At one edge of this site on phosphopentomutase, from the Terrabacteria group, a phenylalanine juts from a helix, offering an aromatic ring on a surface rich in arginine and lysine. The binder is a nanobody, and both chains are numbered sequentially rather than by an antibody scheme. All structures here are computed, so read every effect on binding as a prediction, not a measurement.

Target: MEYVALLRGINVGGTNKVVMSELREQVAAAGFGRVRTYINSGNLLFEAEASREDVAQRVEDLLASRYDFPIRVALLTAQDYLEELHNLPDWWHGDVARRDALFYTRGLDRDHVRQRIEAMELGDEAVYFGEHAVFWGKFHEKEFLKTAYHKRLLREDFYREVTIRSGSTVEKIAAMLARE

Starting nanobody: QVQLVESGGGSVQAGGSLRLSCAASGYTSSIYAMGWFRQAPGKEREGVAALIVSSGSTYYADSVKGRFTVSLDNAKNTVYLQMNSLKPEDTALYYCAAEEKPDSDAGSDDIYPYWGQGTQVTVSA

Predicted structure:
């Protein structure tokens, strides 16, 4: 079964360095197959026969054994990842200046995240709550700085518990999973 | 690998003006937006003003609208915060921060991954 692990807090602002070639070697040495990565934000693709919960635990244990800073992980099966994108609303696919997905890391209280975001006064933007991520569209660049995304999200207690990917990154990962 | 260095802080009487500077260096082509934040003792850090590099679009917190102006000198990779009609409530440590382009090689999952060390602004009554 193919999995996607999205790492939170690596290679940020020149700190928490993780070299992608070394990460691939460590993950392969741990017994995972077809290990691939995409860009420095830590988009890890691999195969494993174990359940999602077992895979998540093994990945977190591996990262904790190799790196001396915390690395939170959002883990999805390839099927769940592709299904998530299939169910996105029409505006995600339209002319949107900024599209971002906030993937829930393991153990995050997803109802709390939803409650906090639903309490925000949204500007020129839209939010869709998926099963594994919050999808956030900011429609016009000149309004971006006024969005709740830009003004509010940084101050939320869950900010460090989600891992953000741009829409183009989300789509690139989907293309990598849909091979063949 | 963007470094940010603030300058221009200091002490001024209420009603006075200061101009803060934030010089960016390193891989500055990766910068999407630059912002000014401030933090008073015992308070949360708050956003003050921001600017998108490519378009020049700006944002100001309600508390500073009409008094503060953010601007960019592209040739120097430097953002400025012109602070006029200063009030004692503007007393804080002011930070410059930078947001990366979404698809940069850095691939950051922070909204503002780069921060300066801060410059103190003190406004006396």
């Amino acid at each position: 079964m193919e999995y996607v692990a999205l790492l939170r807090g690596i290679n940020v602002g020149g700190t928490n360095k993780v070299v992608m070639s070394e990460l691939r070697e460590q993950v392969a040495a741990a017994g995972f197959g077809r290990v691939r990565t995409y860009i420095n934000s830590g988009n890890l693709l691999f195969e494993a026969e174990a359940s999602r919960e077992d895979v998540a635990q093994r990945v977190e244990d591996l990262l904790a054994s190799r790196y001396d800073f915390p690395i939170r992980v959002a883990l999805l099966t390839a099927q769940d990842y592709l299904e998530e994108l299939h169910n996105l609303p029409d505006w995600w696919h339209g002319d949107v200046a900024r599209r971002d997905a906030l993937f829930y890391t393991r153990g995050l209280d997803r109802d709390h995240v939803r409650q906090r975001i639903e309490a925000m006064e949204l500007g020129d933007e839209a939010v869709y709550f998926g099963e594994h991520a919050v999808f956030w569209g900011k429609f016009h660049e000149k309004e971006f700085l006024k969005t709740a995304y830009h003004k509010r999200l940084l101050r939320e207690d869950f900010y460090r518990e989600v891992t953000i990917r741009s829409g183009s990154t989300v789509e690139k990962i989907a293309a990598m999973l849909a091979r063949e | 690998q963007v470094q940010l260095v603030e300058s221009g802080g200091g002490s001024v009487q209420a009603g006075g003006s200061l101009r803060l500077s934030c010089a960016a260096s390193g891989y500055t082509s990766s910068i999407y937006a630059m912002g000014w934040f401030r933090q008073a003792p015992g308070k949360e850090r708050e956003g003050v003003a921001a600017l998108i590099v490519s378009s020049g679009s700006t944002y100001y917190a309600d508390s500073v609208k009409g008094r503060f102006t953010v601007s960019l000198d592209n040739a120097k990779n430097t953002v400025y915060l012109q602070m006029n009609s200063l009030k004692p409530e503007d007393t804080a440590l002011y930070y410059c921060a930078a947001e990366e382009k979404p698809d940069s090689d850095a691939g950051s999952d922070d909204i503002y991954p780069y921060w300066g060390q801060g410059t103190q602004v003190t406004v006396s009554a």

Edits are always in the binder and are compared with the parent sequence, the best design so far.

## Design 1

Binder I111, in CDR3, nestles among target Y149, L153 and Y159, its backbone hydrogen-bonding to Y159. True or false: I111→L would boost predicted affinity.

Result: False; predicted affinity falls sharply. Leucine keeps those contacts and adds target L154 and I164. The contacts do not explain the loss, though isoleucine's branching may fit better.

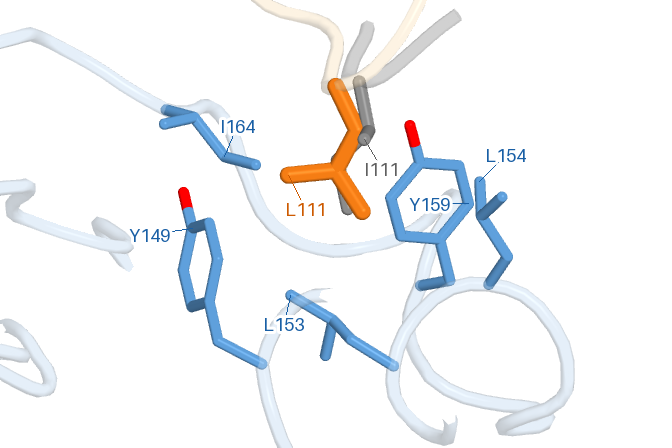
I111→L beside target Y149, L153 and Y159, with the old side chain gray, the new one orange and target residues blue. Dashes in these pictures mark polar contacts in a single prediction; the text goes by what most predictions agree on, which may be fewer bonds.

## Design 2

Binder E99, in CDR3, forms a salt bridge with target R98 and leans on F144. Is E99→F neutral for predicted binding?

Result: No, it is predicted to be very detrimental. No reliable pose emerges. Phenylalanine cannot pair with arginine's charge as glutamate does, and its bulk may not fit.

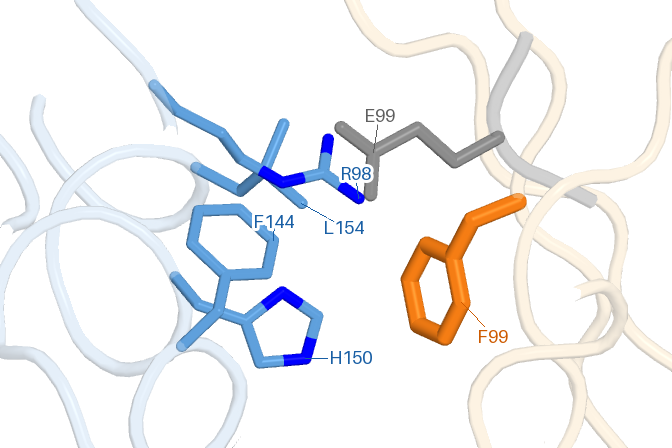
E99→F with target R98 and F144.

## Design 3

Binder D103, in CDR3, hydrogen-bonds to target S166 and S168. Does D103→N compromise recognition?

Result: Yes, modelled recognition suffers badly. Asparagine only grazes S168, and although binder D105 gains hydrogen bonds to target S166 and T169, contacts with target K146 and G13 disappear. Negative charge may matter here.

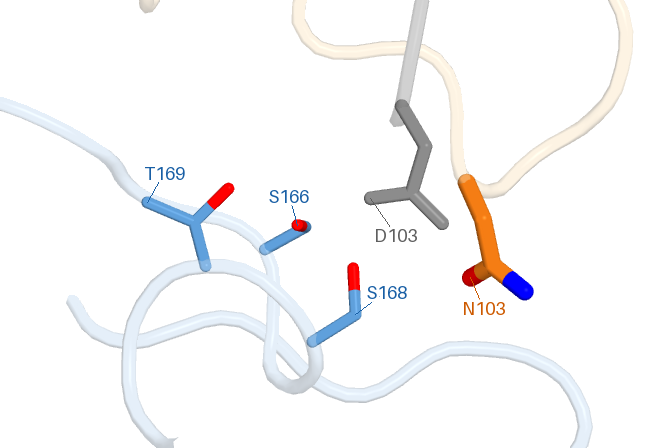
D103→N with target S166, S168 and T169.

## Design 4

In CDR3, binder A106 skims target N11, N40 and S41. Binder D109 forms salt bridges with target R8 and R165, hydrogen-bonds to T163 and the G9 backbone, and touches I164. Is the binder improved by A106→T with D109→Q?

Result: It appears so in the prediction, and this becomes the parent sequence. T106 remains peripheral. Q109 gives up the salt bridges, bonding to the backbone of target G9 and I10 and resting against S41. Its amide may suit that loop, but this design cannot separate the edits.

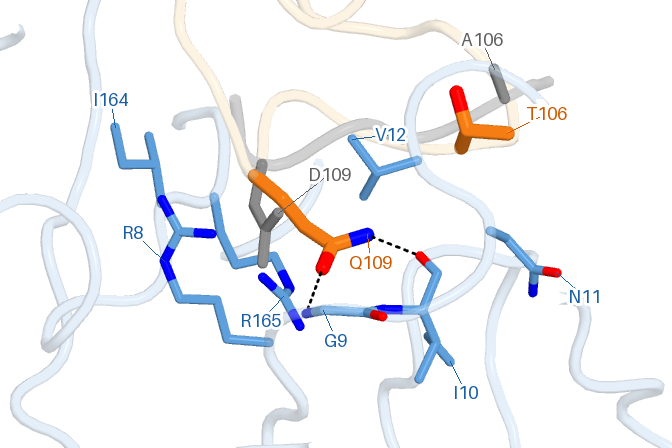
D109→Q and A106→T near target R8, G9, I10 and N11.

## Design 5

Binder Y112, in CDR3, hydrogen-bonds to target H150 and lies against it and L154. True or false: Y112→N would raise predicted affinity.

Result: False; predicted affinity drops steeply, and the binder has no dependable placement. Asparagine probably lacks the reach and flat surface that tyrosine presents to this helix.

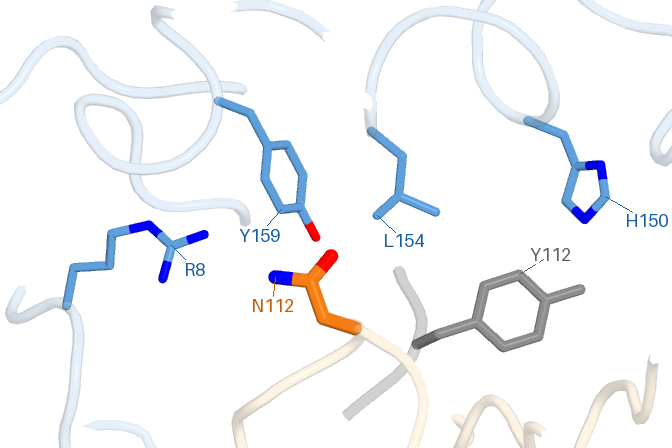
Y112→N, laid onto the parent's pose, with target H150 and L154.

## Design 6

In the current parent sequence, binder D103 only brushes target S166 and S168. Is D103→E a neutral change?

Result: Yes, neutral in the prediction, and the parent stays. Glutamate finds no lasting contact. Unlike asparagine it keeps the charge, which may explain the tolerance, although the two had different parents.

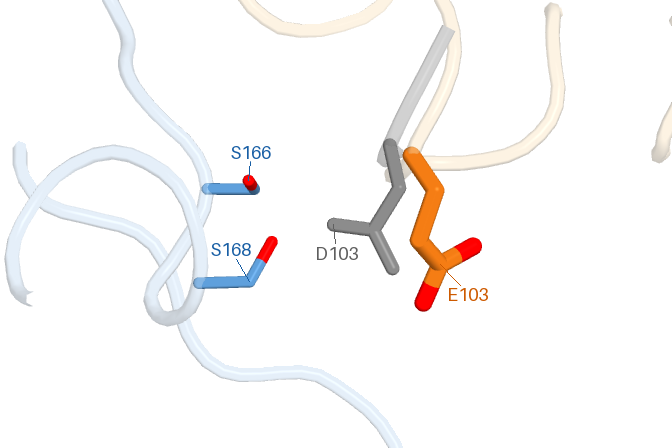
D103→E with target S166 and S168.

## Design 7

In CDR2, binder I52 covers target E141, F144 and L145, while binder Y59 lies along L145, K146 and K151. Does I52→L with Y59→G compromise recognition?

Result: No, predicted recognition is about the same, and neither edit is kept. L52 loses F144, G59 scarcely reaches L145, and binder Y32 loses its hydrogen bond to target E141. These contacts may contribute little, or the edits may offset each other.

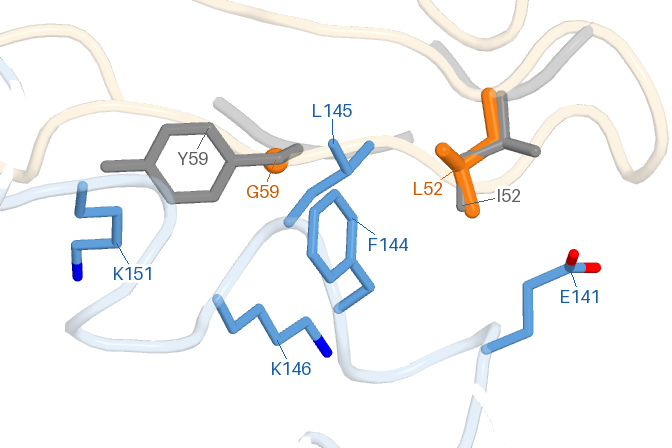
I52→L and Y59→G along target E141, F144, L145, K146 and K151.

## Design 8

Binder Y59 spans target L145, K146 and K151, while binder S108, in CDR3, lightly touches I164 and R165. Is the binder improved by Y59→S with S108→K?

Result: It appears not; predicted binding worsens. S59 retains only L145, K108 makes glancing contacts, and packing against target F144 and R98 thins elsewhere. Lysine near target R165 may be unwelcome, but neither edit is isolated.

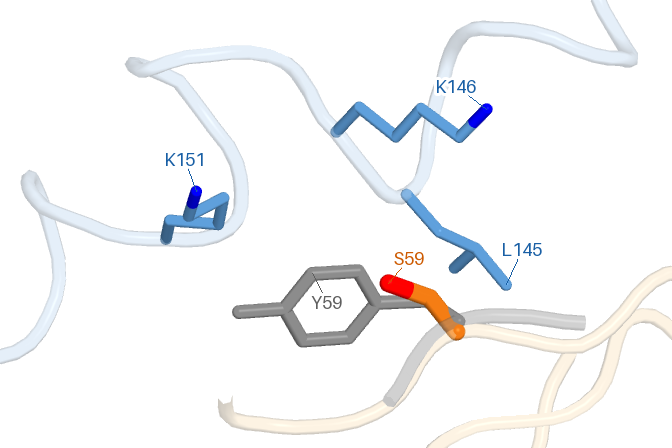
Y59→S with target L145, K146 and K151.

## Design 9

Binder P102, in CDR3, sits against target R98, its backbone hydrogen-bonding to S166. True or false: P102→S would strengthen predicted binding.

Result: False; predicted affinity goes down. Serine loses both interactions, merely skirting target S166 and S168. Proline's rigid ring probably holds the loop in shape.

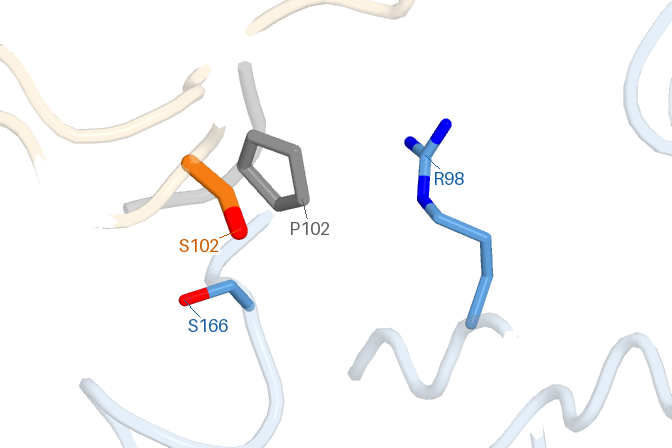
P102→S with target R98 and S166.

## Design 10

Binder Y59 still rests on target L145, K146 and K151. Is Y59→H neutral for predicted binding?

Result: Yes, it is expected to be neutral, and the parent stays. Histidine meets the same residues, suggesting that this position does not specifically need tyrosine.

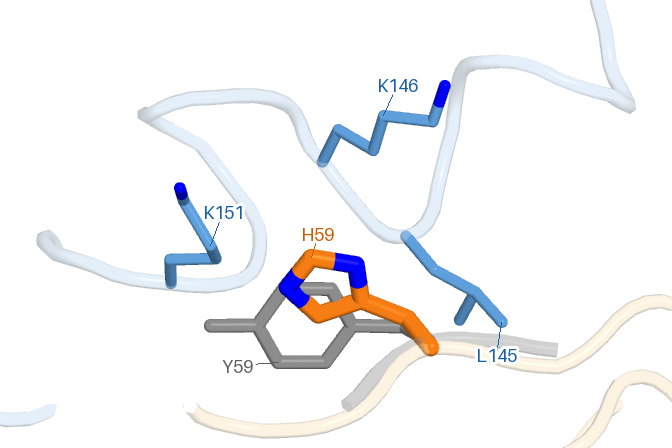
Y59→H with target L145, K146 and K151.

## Design 11

Binder I52 contacts target E141, F144 and L145, and binder Y112 engages H150 and L154. Does I52→V with Y112→W compromise recognition?

Result: Yes, predicted recognition declines. V52 keeps only E141. W112 sits loosely and loses the hydrogen bond to H150, which binder E99 picks up. Poorer fit at either position could be responsible.

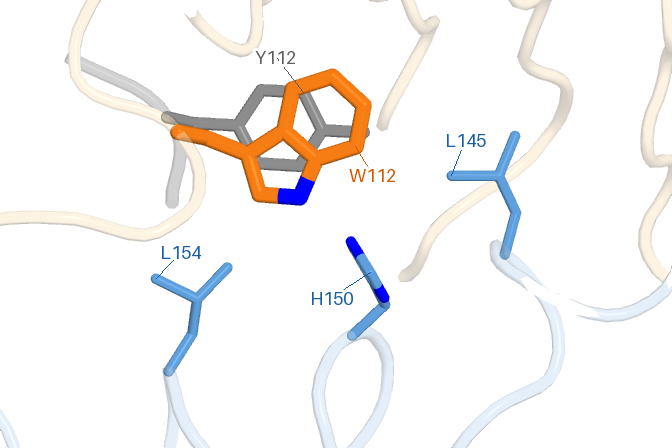
Y112→W with target L145, H150 and L154.

## Design 12

Binder Q109 hydrogen-bonds to the backbone of target G9 and I10 and touches S41. Is the binder improved by Q109→D, with T106 retained?

Result: It appears not; modelled binding worsens. Aspartate restores the salt bridges to target R8 and R165 but loses I10 and S41. This isolates a benefit from glutamine, perhaps because a neutral amide costs less to bury and can donate hydrogen bonds to backbone.

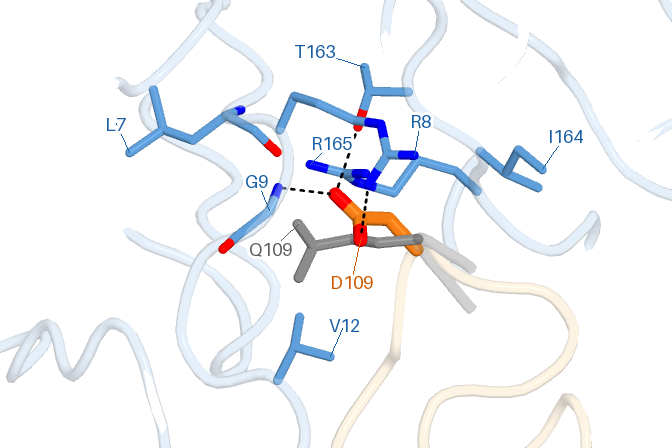
Q109→D with target R8, G9, T163 and R165.

## Design 13

Binder A50, in CDR2, touches target L145. True or false: A50→L would boost predicted affinity.

Result: False; predicted affinity decreases. Leucine adds target F144, and binder E44 gains a salt bridge to target R155, but binder Y32, F37 and I52 lose hydrophobic contacts. The added bulk likely nudges its neighbors off the target.

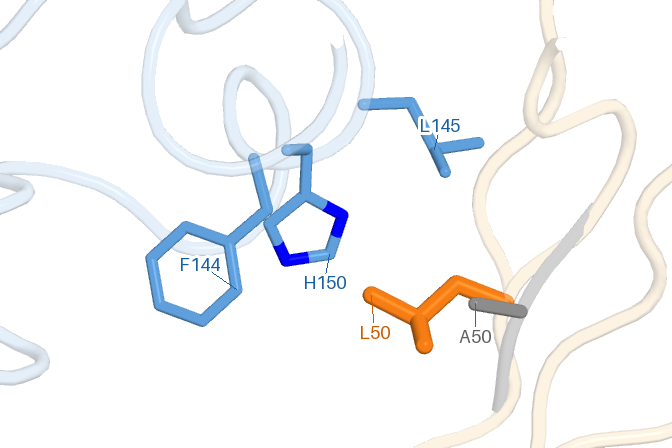
A50→L, with the old binder laid onto the new pose, beside target F144, L145 and H150.

## Design 14

Binder Q109 bonds to the backbone of target G9 and I10, and binder Y114, in CDR3, rests on G13. Is Q109→I with Y114→H a neutral change?

Result: No, the predicted harm is large. I109 only grazes target I164, and H114 hardly meets G13. Isoleucine's inability to hydrogen-bond through its side chain is a plausible cause, though H114 may share the blame.

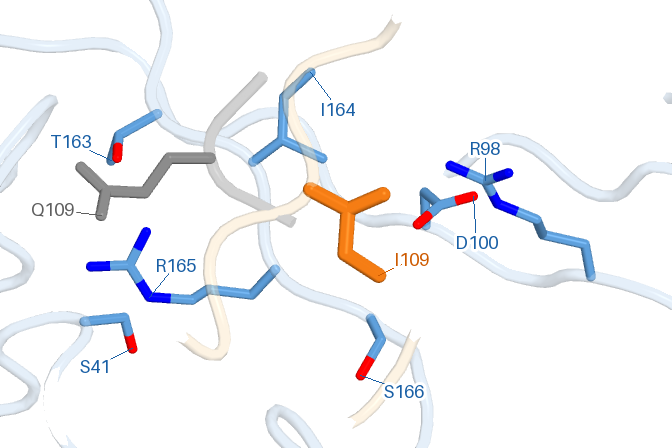
Q109→I near target S41, T163, I164 and R165.

## Design 15

Binder S108 makes only faint contact with target I164 and R165. Does S108→Y compromise recognition?

Result: No, predicted recognition improves, and this becomes the parent sequence. Tyrosine lies against target I164 and hydrogen-bonds to R98 and Y149. Its ring seems to fill unused space while carrying the hydroxyl to partners beyond serine's reach.

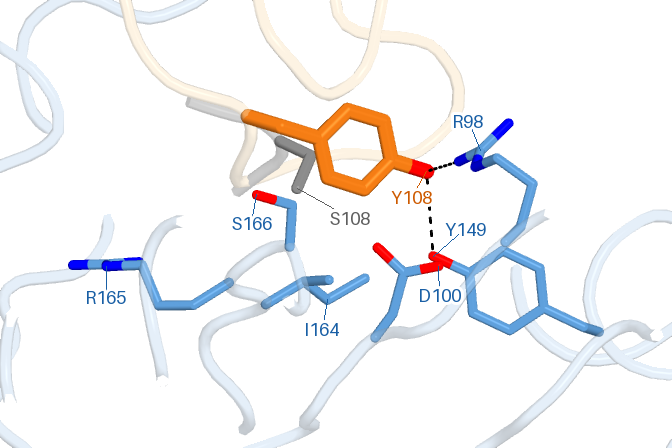
S108→Y with target R98, Y149 and I164.

## Design 16

Binder Q109 now touches target V12 as well as S41, still bonding to the G9 and I10 backbone. Is the binder improved by Q109→W?

Result: It appears not; predicted binding is far weaker. The pose shifts, W109 settles on target I164, and binder Y108 trades its R98, Y149 and I164 contacts for V12. Tryptophan is probably too bulky for glutamine's polar niche.

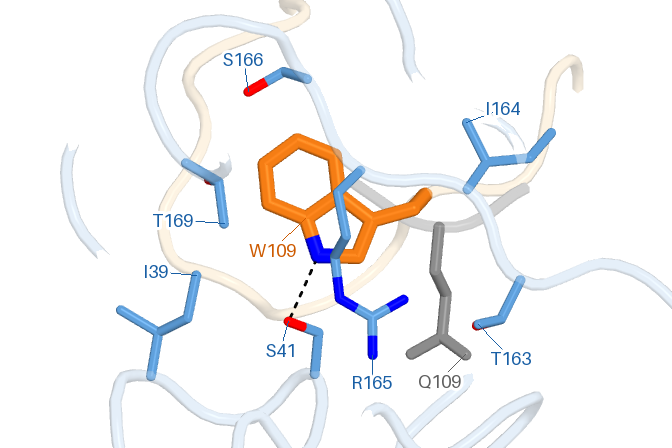
Q109→W near target S41, T163, I164 and R165.

## Design 17

Binder S55, in CDR2, just brushes target E141. True or false: S55→T would raise predicted affinity.

Result: False; predicted affinity stays level, and the parent stays. Threonine is equally peripheral, so its extra methyl probably has little to touch.

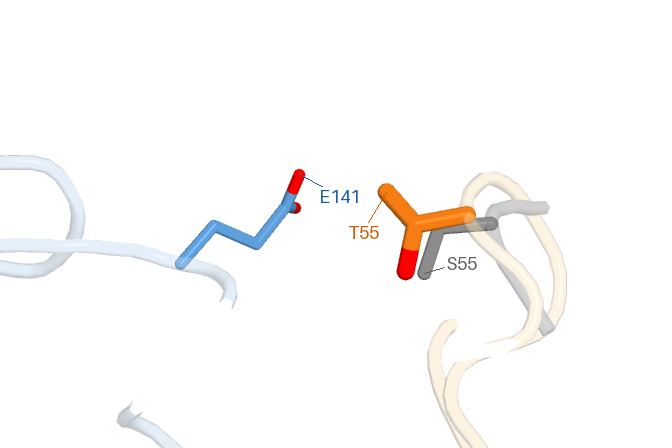
S55→T with target E141.

## What this target wants

The best design overall is design 15, which carries A106→T, S108→Y and D109→Q. Its interface is confidently modelled, and it is predicted to bind better than the start.

Final nanobody: QVQLVESGGGSVQAGGSLRLSCAASGYTSSIYAMGWFRQAPGKEREGVAALIVSSGSTYYADSVKGRFTVSLDNAKNTVYLQMNSLKPEDTALYYCAAEEKPDSDTGYQDIYPYWGQGTQVTVSA

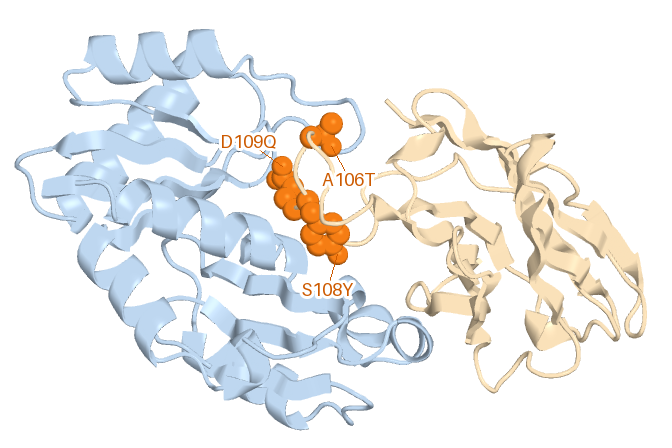
The final complex, target pale blue and binder pale orange, with side chains that differ from the start as orange spheres.

The predictions favor an interface carried by CDR3. They prefer glutamine at binder 109, bonding to the target's G9 and I10 backbone, and tyrosine at 108, reaching R98, Y149 and I164. They also favor keeping the binder's acidic E99 opposite target R98, rigid P102, branched I111 among Y149, L153 and Y159, and aromatic Y112 against H150. Binder D110 pairs with target R8 but is never varied.

In CDR2, the predictions favor a small residue at binder 50 and tolerate conservative changes at 55 and 59. They argue against bulk at 50 and 109, and against removing the charge at 99 or, in the starting design, at 103. Extra contacts or salt bridges do not by themselves raise predicted affinity.